# Shaping a nanobody against a prophage regulatory protein

We start with a nanobody, a single antibody domain, modelled against a prophage regulatory protein from Pseudomonadota. The structures and the verdicts on binding are all computed, and no experiment supports them.

The target: MAEQLRYFLRLPKVIALSGRSRSWIYEAIRRGEFPAPISIGARSVAWTEQSIAEWQARCIEQSRKMAGGAQS

The starting design: QLQLQESGPGLVKPSETLSLTCTVSGGSISSDGYLWSWIRQPPGKGLEWIGHITDLGNTYYNPSLKNRVTISVDTSKNQFSLKLSSVTAADTAVYYCARIDLGEDLSESRGQGTLVTVSS

Structure prediction before any mutation:
Amino acid sequence: MAEQLRYFLRLPKVIALSGRSRSWIYEAIRRGEFPAPISIGARSVAWTEQSIAEWQARCIEQSRKMAGGAQS
Amino acid sequence: QLQLQESGPGLVKPSETLSLTCTVSGGSISSDGYLWSWIRQPPGKGLEWIGHITDLGNTYYNPSLKNRVTISVDTSKNQFSLKLSSVTAADTAVYYCARIDLGEDLSESRGQGTLVTVSS
Repeated sequence: MAEQLRYFLRLPKVIALSGRSRSWIYEAIRRGEFPAPISIGARSVAWTEQSIAEWQARCIEQSRKMAGGAQS
Repeated sequence: QLQLQESGPGLVKPSETLSLTCTVSGGSISSDGYLWSWIRQPPGKGLEWIGHITDLGNTYYNPSLKNRVTISVDTSKNQFSLKLSSVTAADTAVYYCARIDLGEDLSESRGQGTLVTVSS
């Protein structure tokens, strides 16, 4: 999986970092619109920090497009 | 009681497509709150995540495999499937299907696994 040390994030942290409820996160995963967790062994799963950071970057980029699209 | 059972050929020739099916019983693949997953363990190596599919058919793939992987779901048969194209000896592994519960503790229920050997 990772070539270097990475933080794995469990659901409470993902809720905090995304600002979204569990229900929203599940629905977004189901629709392909939010990163999914991966298996990390010991019958446990977690998100990589990178997957959440990439989602945040996409949200920021989308916000810039909306602001830029308002050019007159 | 949830049961996951892998089925498919145990021997696949190099360059061909590995095809496996997971049959789910004791639970519904249409239930929300779950991801349906394929993982594998090559002999003597660690566990490798292959991908997930949701009940709506949306997929997530391991980037190292994504050009060769297709995961699909058949809700009417309560099954989901893996196709891995262009296999080589490096794809020899025990393949597991699994259900990931997205609850507070984030847990995985895994089938018993099936060995797939890639050999001429």

Numbering runs sequentially along each chain, without an antibody scheme. Of the nanobody's binding loops, CDR2 cups the end of a target helix, hydrogen bonding to the backbone of Ile29, Arg30, Phe34 and Pro37. CDR3 stretches from the target's Tyr26 across to Ser39, Arg43, Val45 and Trp47. CDR1 rests against the target's Pro37, and the framework against its Ile38. Each round mutates the working design, the best so far, and is judged against it.

## CDR2 at the target's backbone

Round 1 makes the mutation H52R in CDR2, and it ranks lower. The binder's His52 hydrogen bonds to the backbone of the target's Pro37. With arginine, the complex cannot be placed reliably, so we can only suspect that the longer side chain fits poorly. Histidine stays.

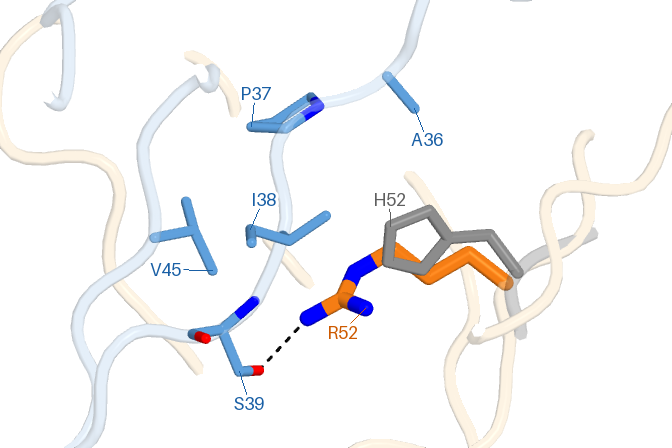
H52R beside the target's Ala36, Pro37, Ile38, Ser39 and Val45, with the old side chain gray, the new one orange and target residues blue. These views use one predicted model apiece and draw its polar contacts as dashes; the text goes by what most predictions agree on, which may be fewer bonds.

## CDR3 along the helix

Round 2 tries D105F in CDR3, which is predicted to boost binding. The aspartate's backbone hydrogen bond to the target's Arg10 disappears, and the phenylalanine finds no consistent partner. Elsewhere, the binder's Leu56 picks up the target's Arg31. These contacts do not clearly explain the gain, but D105F joins the working design.

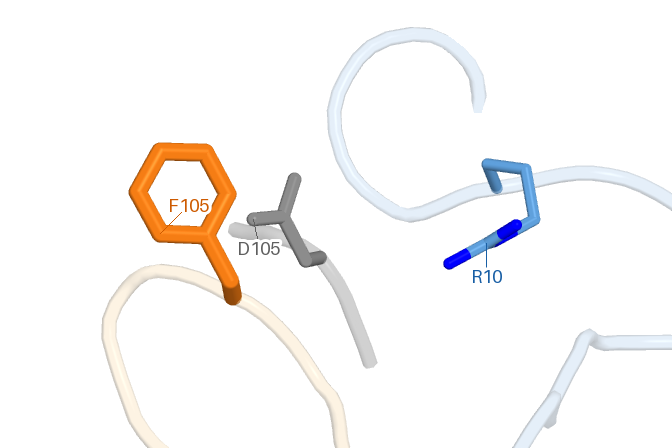
D105F, shown with the target's Arg10.

In round 3, G103R in the same loop scores above the working design. Glycine offers a backbone hydrogen bond to the target's Tyr26. Arginine lies against that tyrosine and hydrogen bonds to it, while its backbone bonds to the target's Arg22. Nearby, the binder's Phe105 now meets the target's Leu11 and Arg22, and its Leu102 reaches the target's Ile29. CDR1 gives up some packing, but a better seated CDR3 seems to outweigh that. We carry G103R forward.

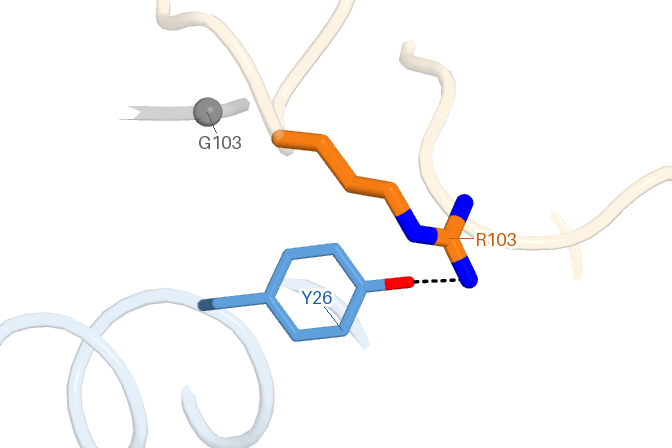
G103R, shown with the target's Tyr26.

Next door, round 4 brings L102I, which is expected to hurt badly. Leucine and isoleucine both rest against the target's Tyr26 and Ile29, so the contacts leave this unexplained. Isoleucine branches closer to the backbone, which might strain the loop. We keep leucine.

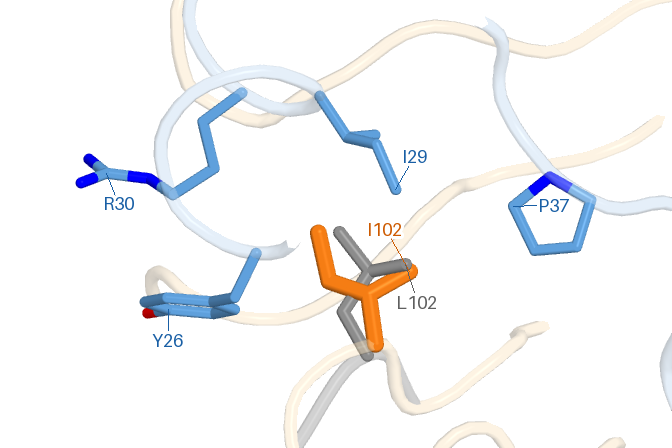
L102I among the target's Tyr26, Ile29, Arg30 and Pro37.

Round 5, E104Q, is predicted to be tolerated, with little change either way. Glutamate and glutamine alike only graze the target's Arg22, which suggests that the charge at this CDR3 position contributes little. The working design retains Glu104.

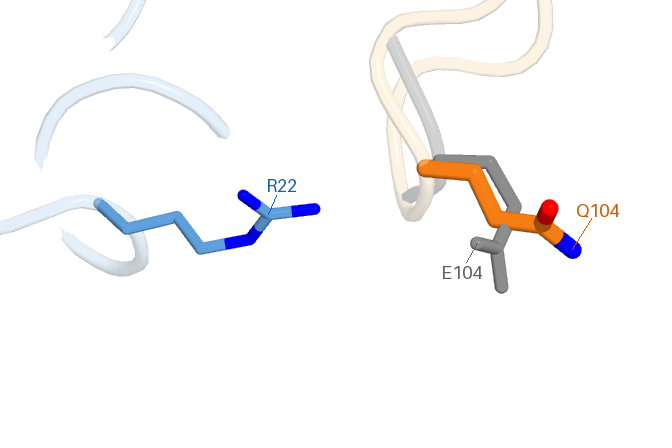
E104Q near the target's Arg22.

## CDR2 around the end of the helix

Round 6 returns to CDR2 with N58I, which is predicted to diminish binding. The asparagine hydrogen bonds to the backbone of the target's Arg30 and Arg31. Isoleucine still leans on Arg31, but its side chain cannot hydrogen bond. The end of a helix exposes backbone groups that need polar partners, which probably explains the preference. Asparagine stays.

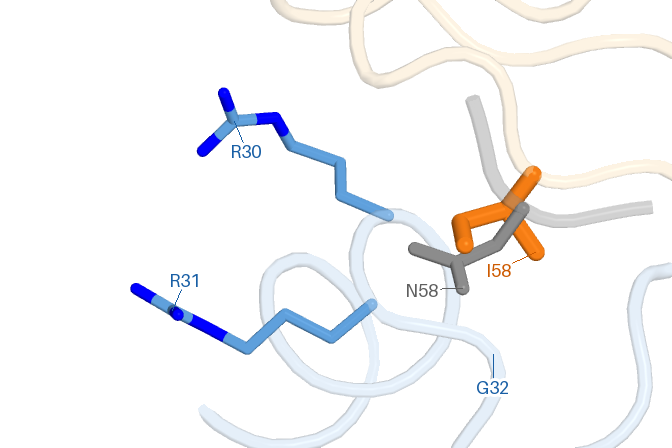
N58I with the target's Arg30, Arg31 and Gly32.

With Y60L in round 7, the design ranks far lower. The binder's Tyr60 hydrogen bonds to the backbone of the target's Ile29 and Phe34 and lies across Pro35 and Ala36. Leucine holds on to Pro35 alone, and the binder's His52 loses its bond to the target too. The site appears to need the ring's reach and its polar tip, so we keep tyrosine.

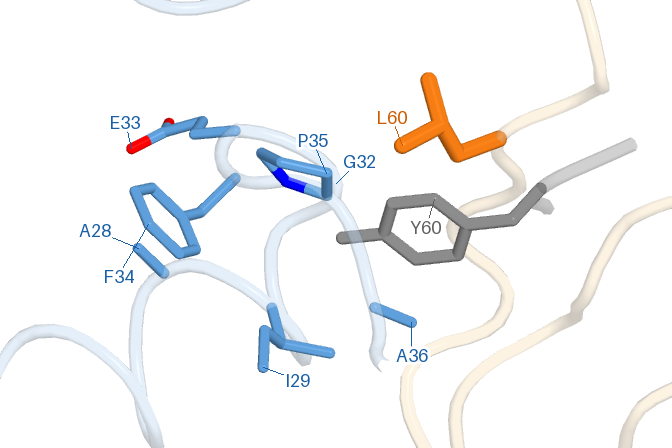
Y60L with the target's Ala28, Ile29 and Gly32 through Ala36.

Round 8 is L56D, predicted to be very damaging. This CDR2 leucine lies along the target's Arg30 and Arg31. Aspartate trades that packing for a salt bridge with Arg30, while the binder's His52, Thr54 and Asn58 lose hydrogen bonds to the target's backbone. Remember that arginine has a greasy stem as well as a charged tip. Covering those stems may matter more here, and leucine stays.

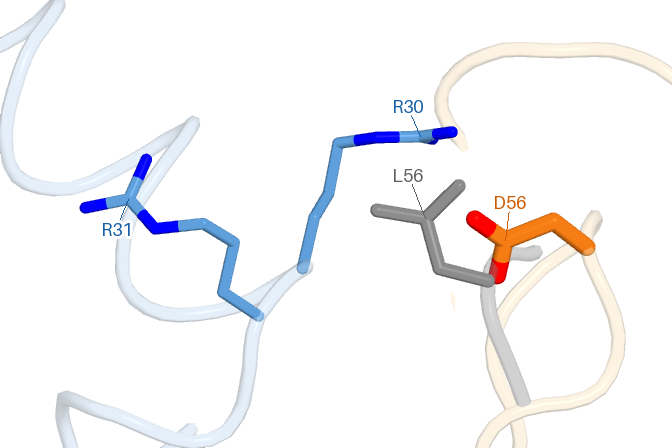
L56D beside the target's Arg30 and Arg31.

In round 9, T54E scores far below the working design. The threonine touches the target's Arg30 and hydrogen bonds to its backbone. Glutamate forms a salt bridge with that arginine instead, but the binder's Leu56 loses its packing and its Asn58 loses the bond to the target's Arg30. The new charge pair seems to come at the cost of CDR2's fit, and we discard it.

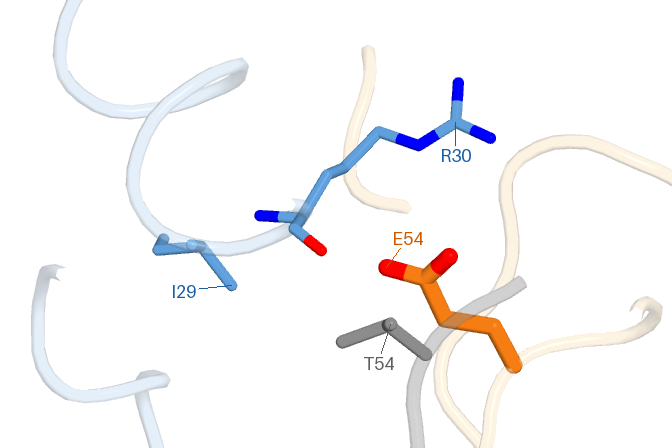
T54E beside the target's Ile29 and Arg30.

## Near the target's Arg43 and Arg30

Round 10 places S107R in CDR3, and it is expected to hurt severely. Serine hydrogen bonds to the target's Ser39 and pairs backbone to backbone with its Arg43. Arginine makes no lasting contact, and the binder's Arg103 and Phe105 lose contacts as well. A long positive side chain may be repelled by the target's Arg43, unseating the loop. The working design is unchanged.

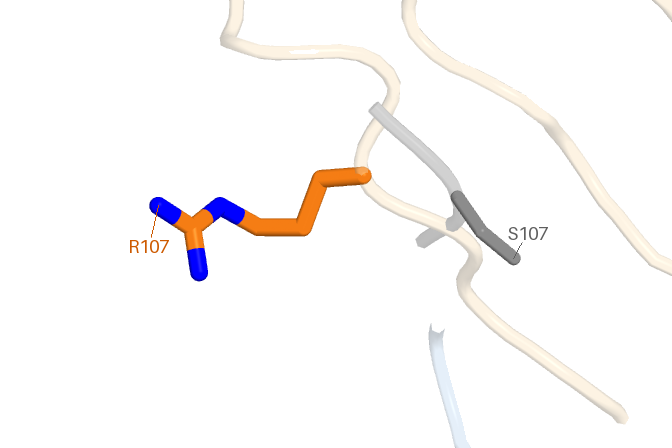
S107R, with the old binder laid onto the new pose and no target residue close enough to draw.

Back in CDR2, round 11 tests T54D, which ranks much lower. Where threonine bonds to the backbone of the target's Arg30, aspartate yields no trustworthy arrangement to inspect. Both acids now fare poorly here, hinting that the site prefers a small, neutral hydrogen bond donor. Threonine stays.

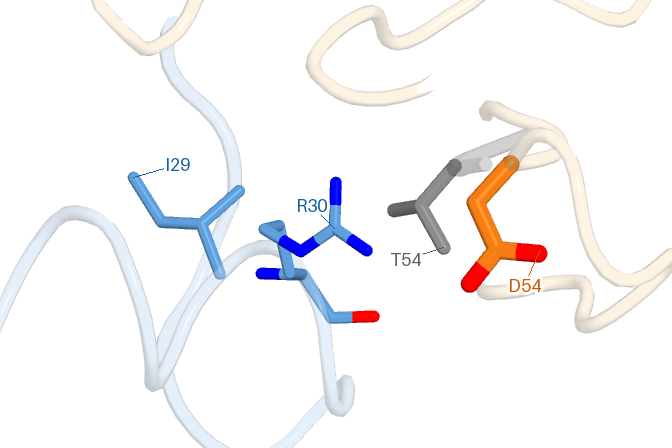
T54D with the target's Ile29 and Arg30.

Round 12, L106D in CDR3, is predicted to diminish binding sharply. Leucine rests on the target's Arg43, whereas aspartate merely brushes that area. The binder's Arg103 also loses its hydrogen bond to the target's Tyr26, and its Ser107 the one to the target's Ser39. The leucine may help position the whole loop, and we keep it.

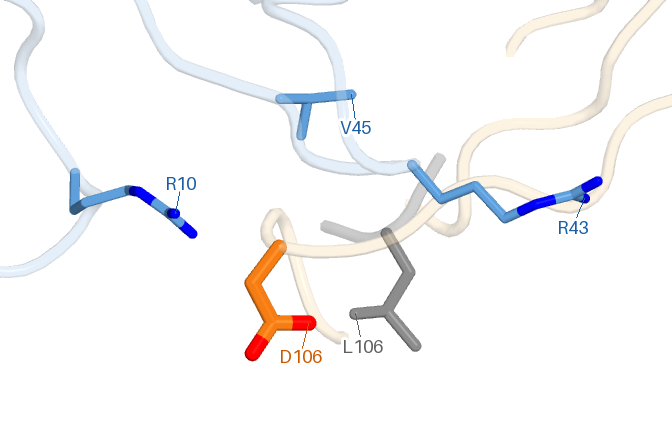
L106D near the target's Arg10, Arg43 and Val45.

## Nonpolar contacts across the loops

Round 13 combines F105G/L106G, and the pair scores far below the working design. There, the binder's Phe105 nestles among the target's Leu11, Arg22, Ile25 and Trp47, and its Leu106 lies on the target's Arg43. Of the replacements, Gly105 makes a backbone hydrogen bond to the target's Arg10, and Gly106 hardly reaches the surface. Lost packing and a floppier loop are plausible causes, though we cannot divide the blame. Neither mutation is kept.

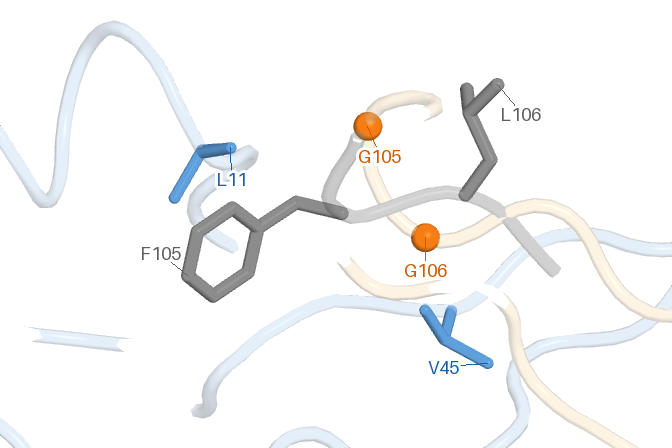
F105G/L106G with the target's Leu11 and Val45, the old binder laid onto the new pose.

For round 14 we have L56F in CDR2, which ranks lower. Phenylalanine keeps leucine's contact with the target's Arg30 but gives up Arg31. CDR1 gains some packing, while the binder's Phe105 comes away from the target's Arg22, Ile25 and Trp47. Both replacements for this leucine lose the target's Arg31, so its shape may be what counts. It stays.

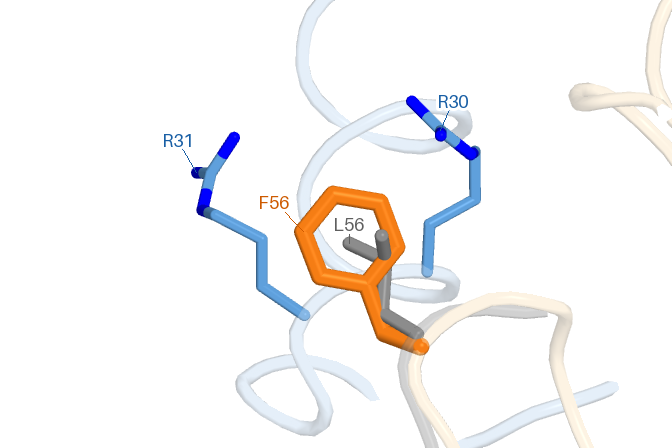
L56F beside the target's Arg30 and Arg31.

Round 15 moves to CDR1 with L35F, predicted to be highly damaging. Leucine only skims the target's Ile29, Ala36 and Pro37, and phenylalanine presses against them. The visible cost is the hydrogen bond from the binder's Asn58 to the backbone of the target's Arg31, which hardly explains so large a drop. More contact does not guarantee a better prediction, and we keep leucine.

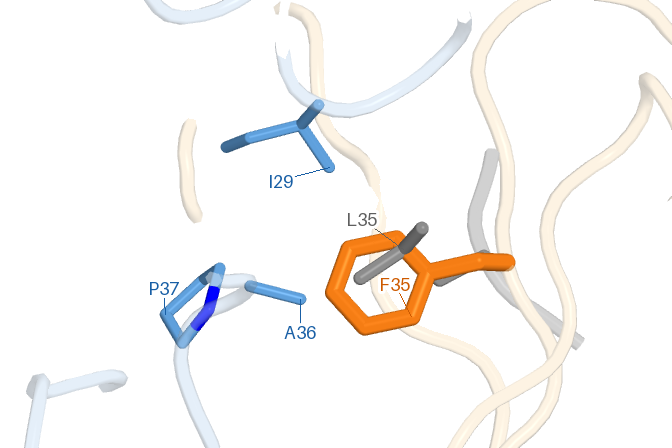
L35F with the target's Ile29, Ala36 and Pro37.

## CDR3 by the strands, CDR1 by the helix

Round 16 pairs F105G/S107G, which is expected to hurt. The phenylalanine's nonpolar packing goes, as do the serine's hydrogen bonds to the target's Ser39 and Arg43. Neither glycine holds a stable contact, and the binder shifts on the target. Either loss could be responsible, and we set the pair aside.

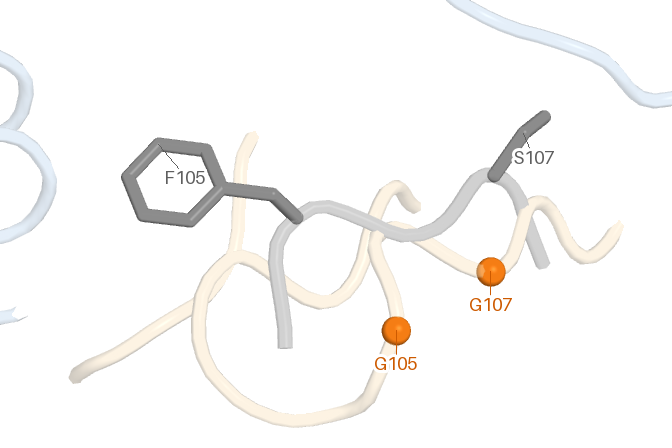
F105G/S107G, with the old binder laid onto the new pose and no target residue near enough to show.

In round 17, D32R/S107E is predicted to be advantageous. In CDR1, the aspartate scarcely meets the target's Tyr26 and Arg30. Arginine forms a salt bridge with the target's Glu27 and lies against its Arg30, despite their like charges. In CDR3, glutamate preserves the hydrogen bond to the target's Ser39 and the backbone pairing with its Arg43, though the binder's Leu106 slips off that arginine. Better charge matching at either site could be the reason, but neither mutation is tested alone. We keep both.

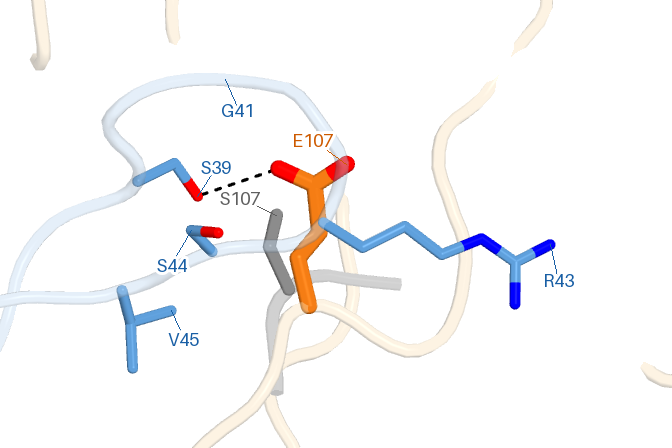
S107E with the target's Ser39, Gly41, Arg43, Ser44 and Val45.

## The whole interface

The best design overall carries D32R/G103R/D105F/S107E. It ranks far higher than the start, and its interface is predicted with confidence.

Its sequence: QLQLQESGPGLVKPSETLSLTCTVSGGSISSRGYLWSWIRQPPGKGLEWIGHITDLGNTYYNPSLKNRVTISVDTSKNQFSLKLSSVTAADTAVYYCARIDLREFLEESRGQGTLVTVSS

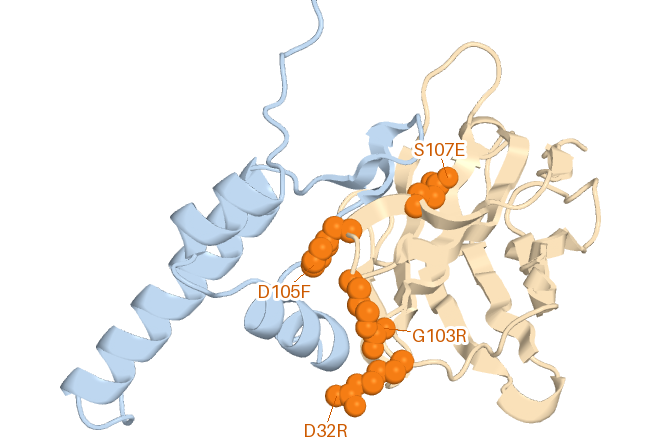
The final complex, with the target pale blue, the binder pale orange and side chains that differ from the start as orange spheres.

So what does this target want? In CDR2, the predictions favor side chains that hydrogen bond to its exposed backbone: His52, Thr54, Asn58 and Tyr60. Alongside them, the binder's Leu56 covers the target's Arg30 and Arg31, and its Asp55 already supplies a salt bridge.

In CDR3, they favor leucine at 102 and arginine at 103 against the target's Tyr26, phenylalanine at 105 on the nonpolar patch around the target's Leu11 and Trp47, and leucine at 106. Position 107 suits serine or glutamate, which maintain the bonds to the target's Ser39 and Arg43. Glutamate's gain is seen only together with arginine at 32 in CDR1.

The predictions argue against acids at binder positions 54, 56 and 106, however inviting the neighboring arginines look. They also disfavor arginine at 52 or 107, phenylalanine at 35 or 56, isoleucine at 102, glycines in place of CDR3's contacting side chains, and nonpolar swaps that remove CDR2's hydrogen bonds to the target's backbone.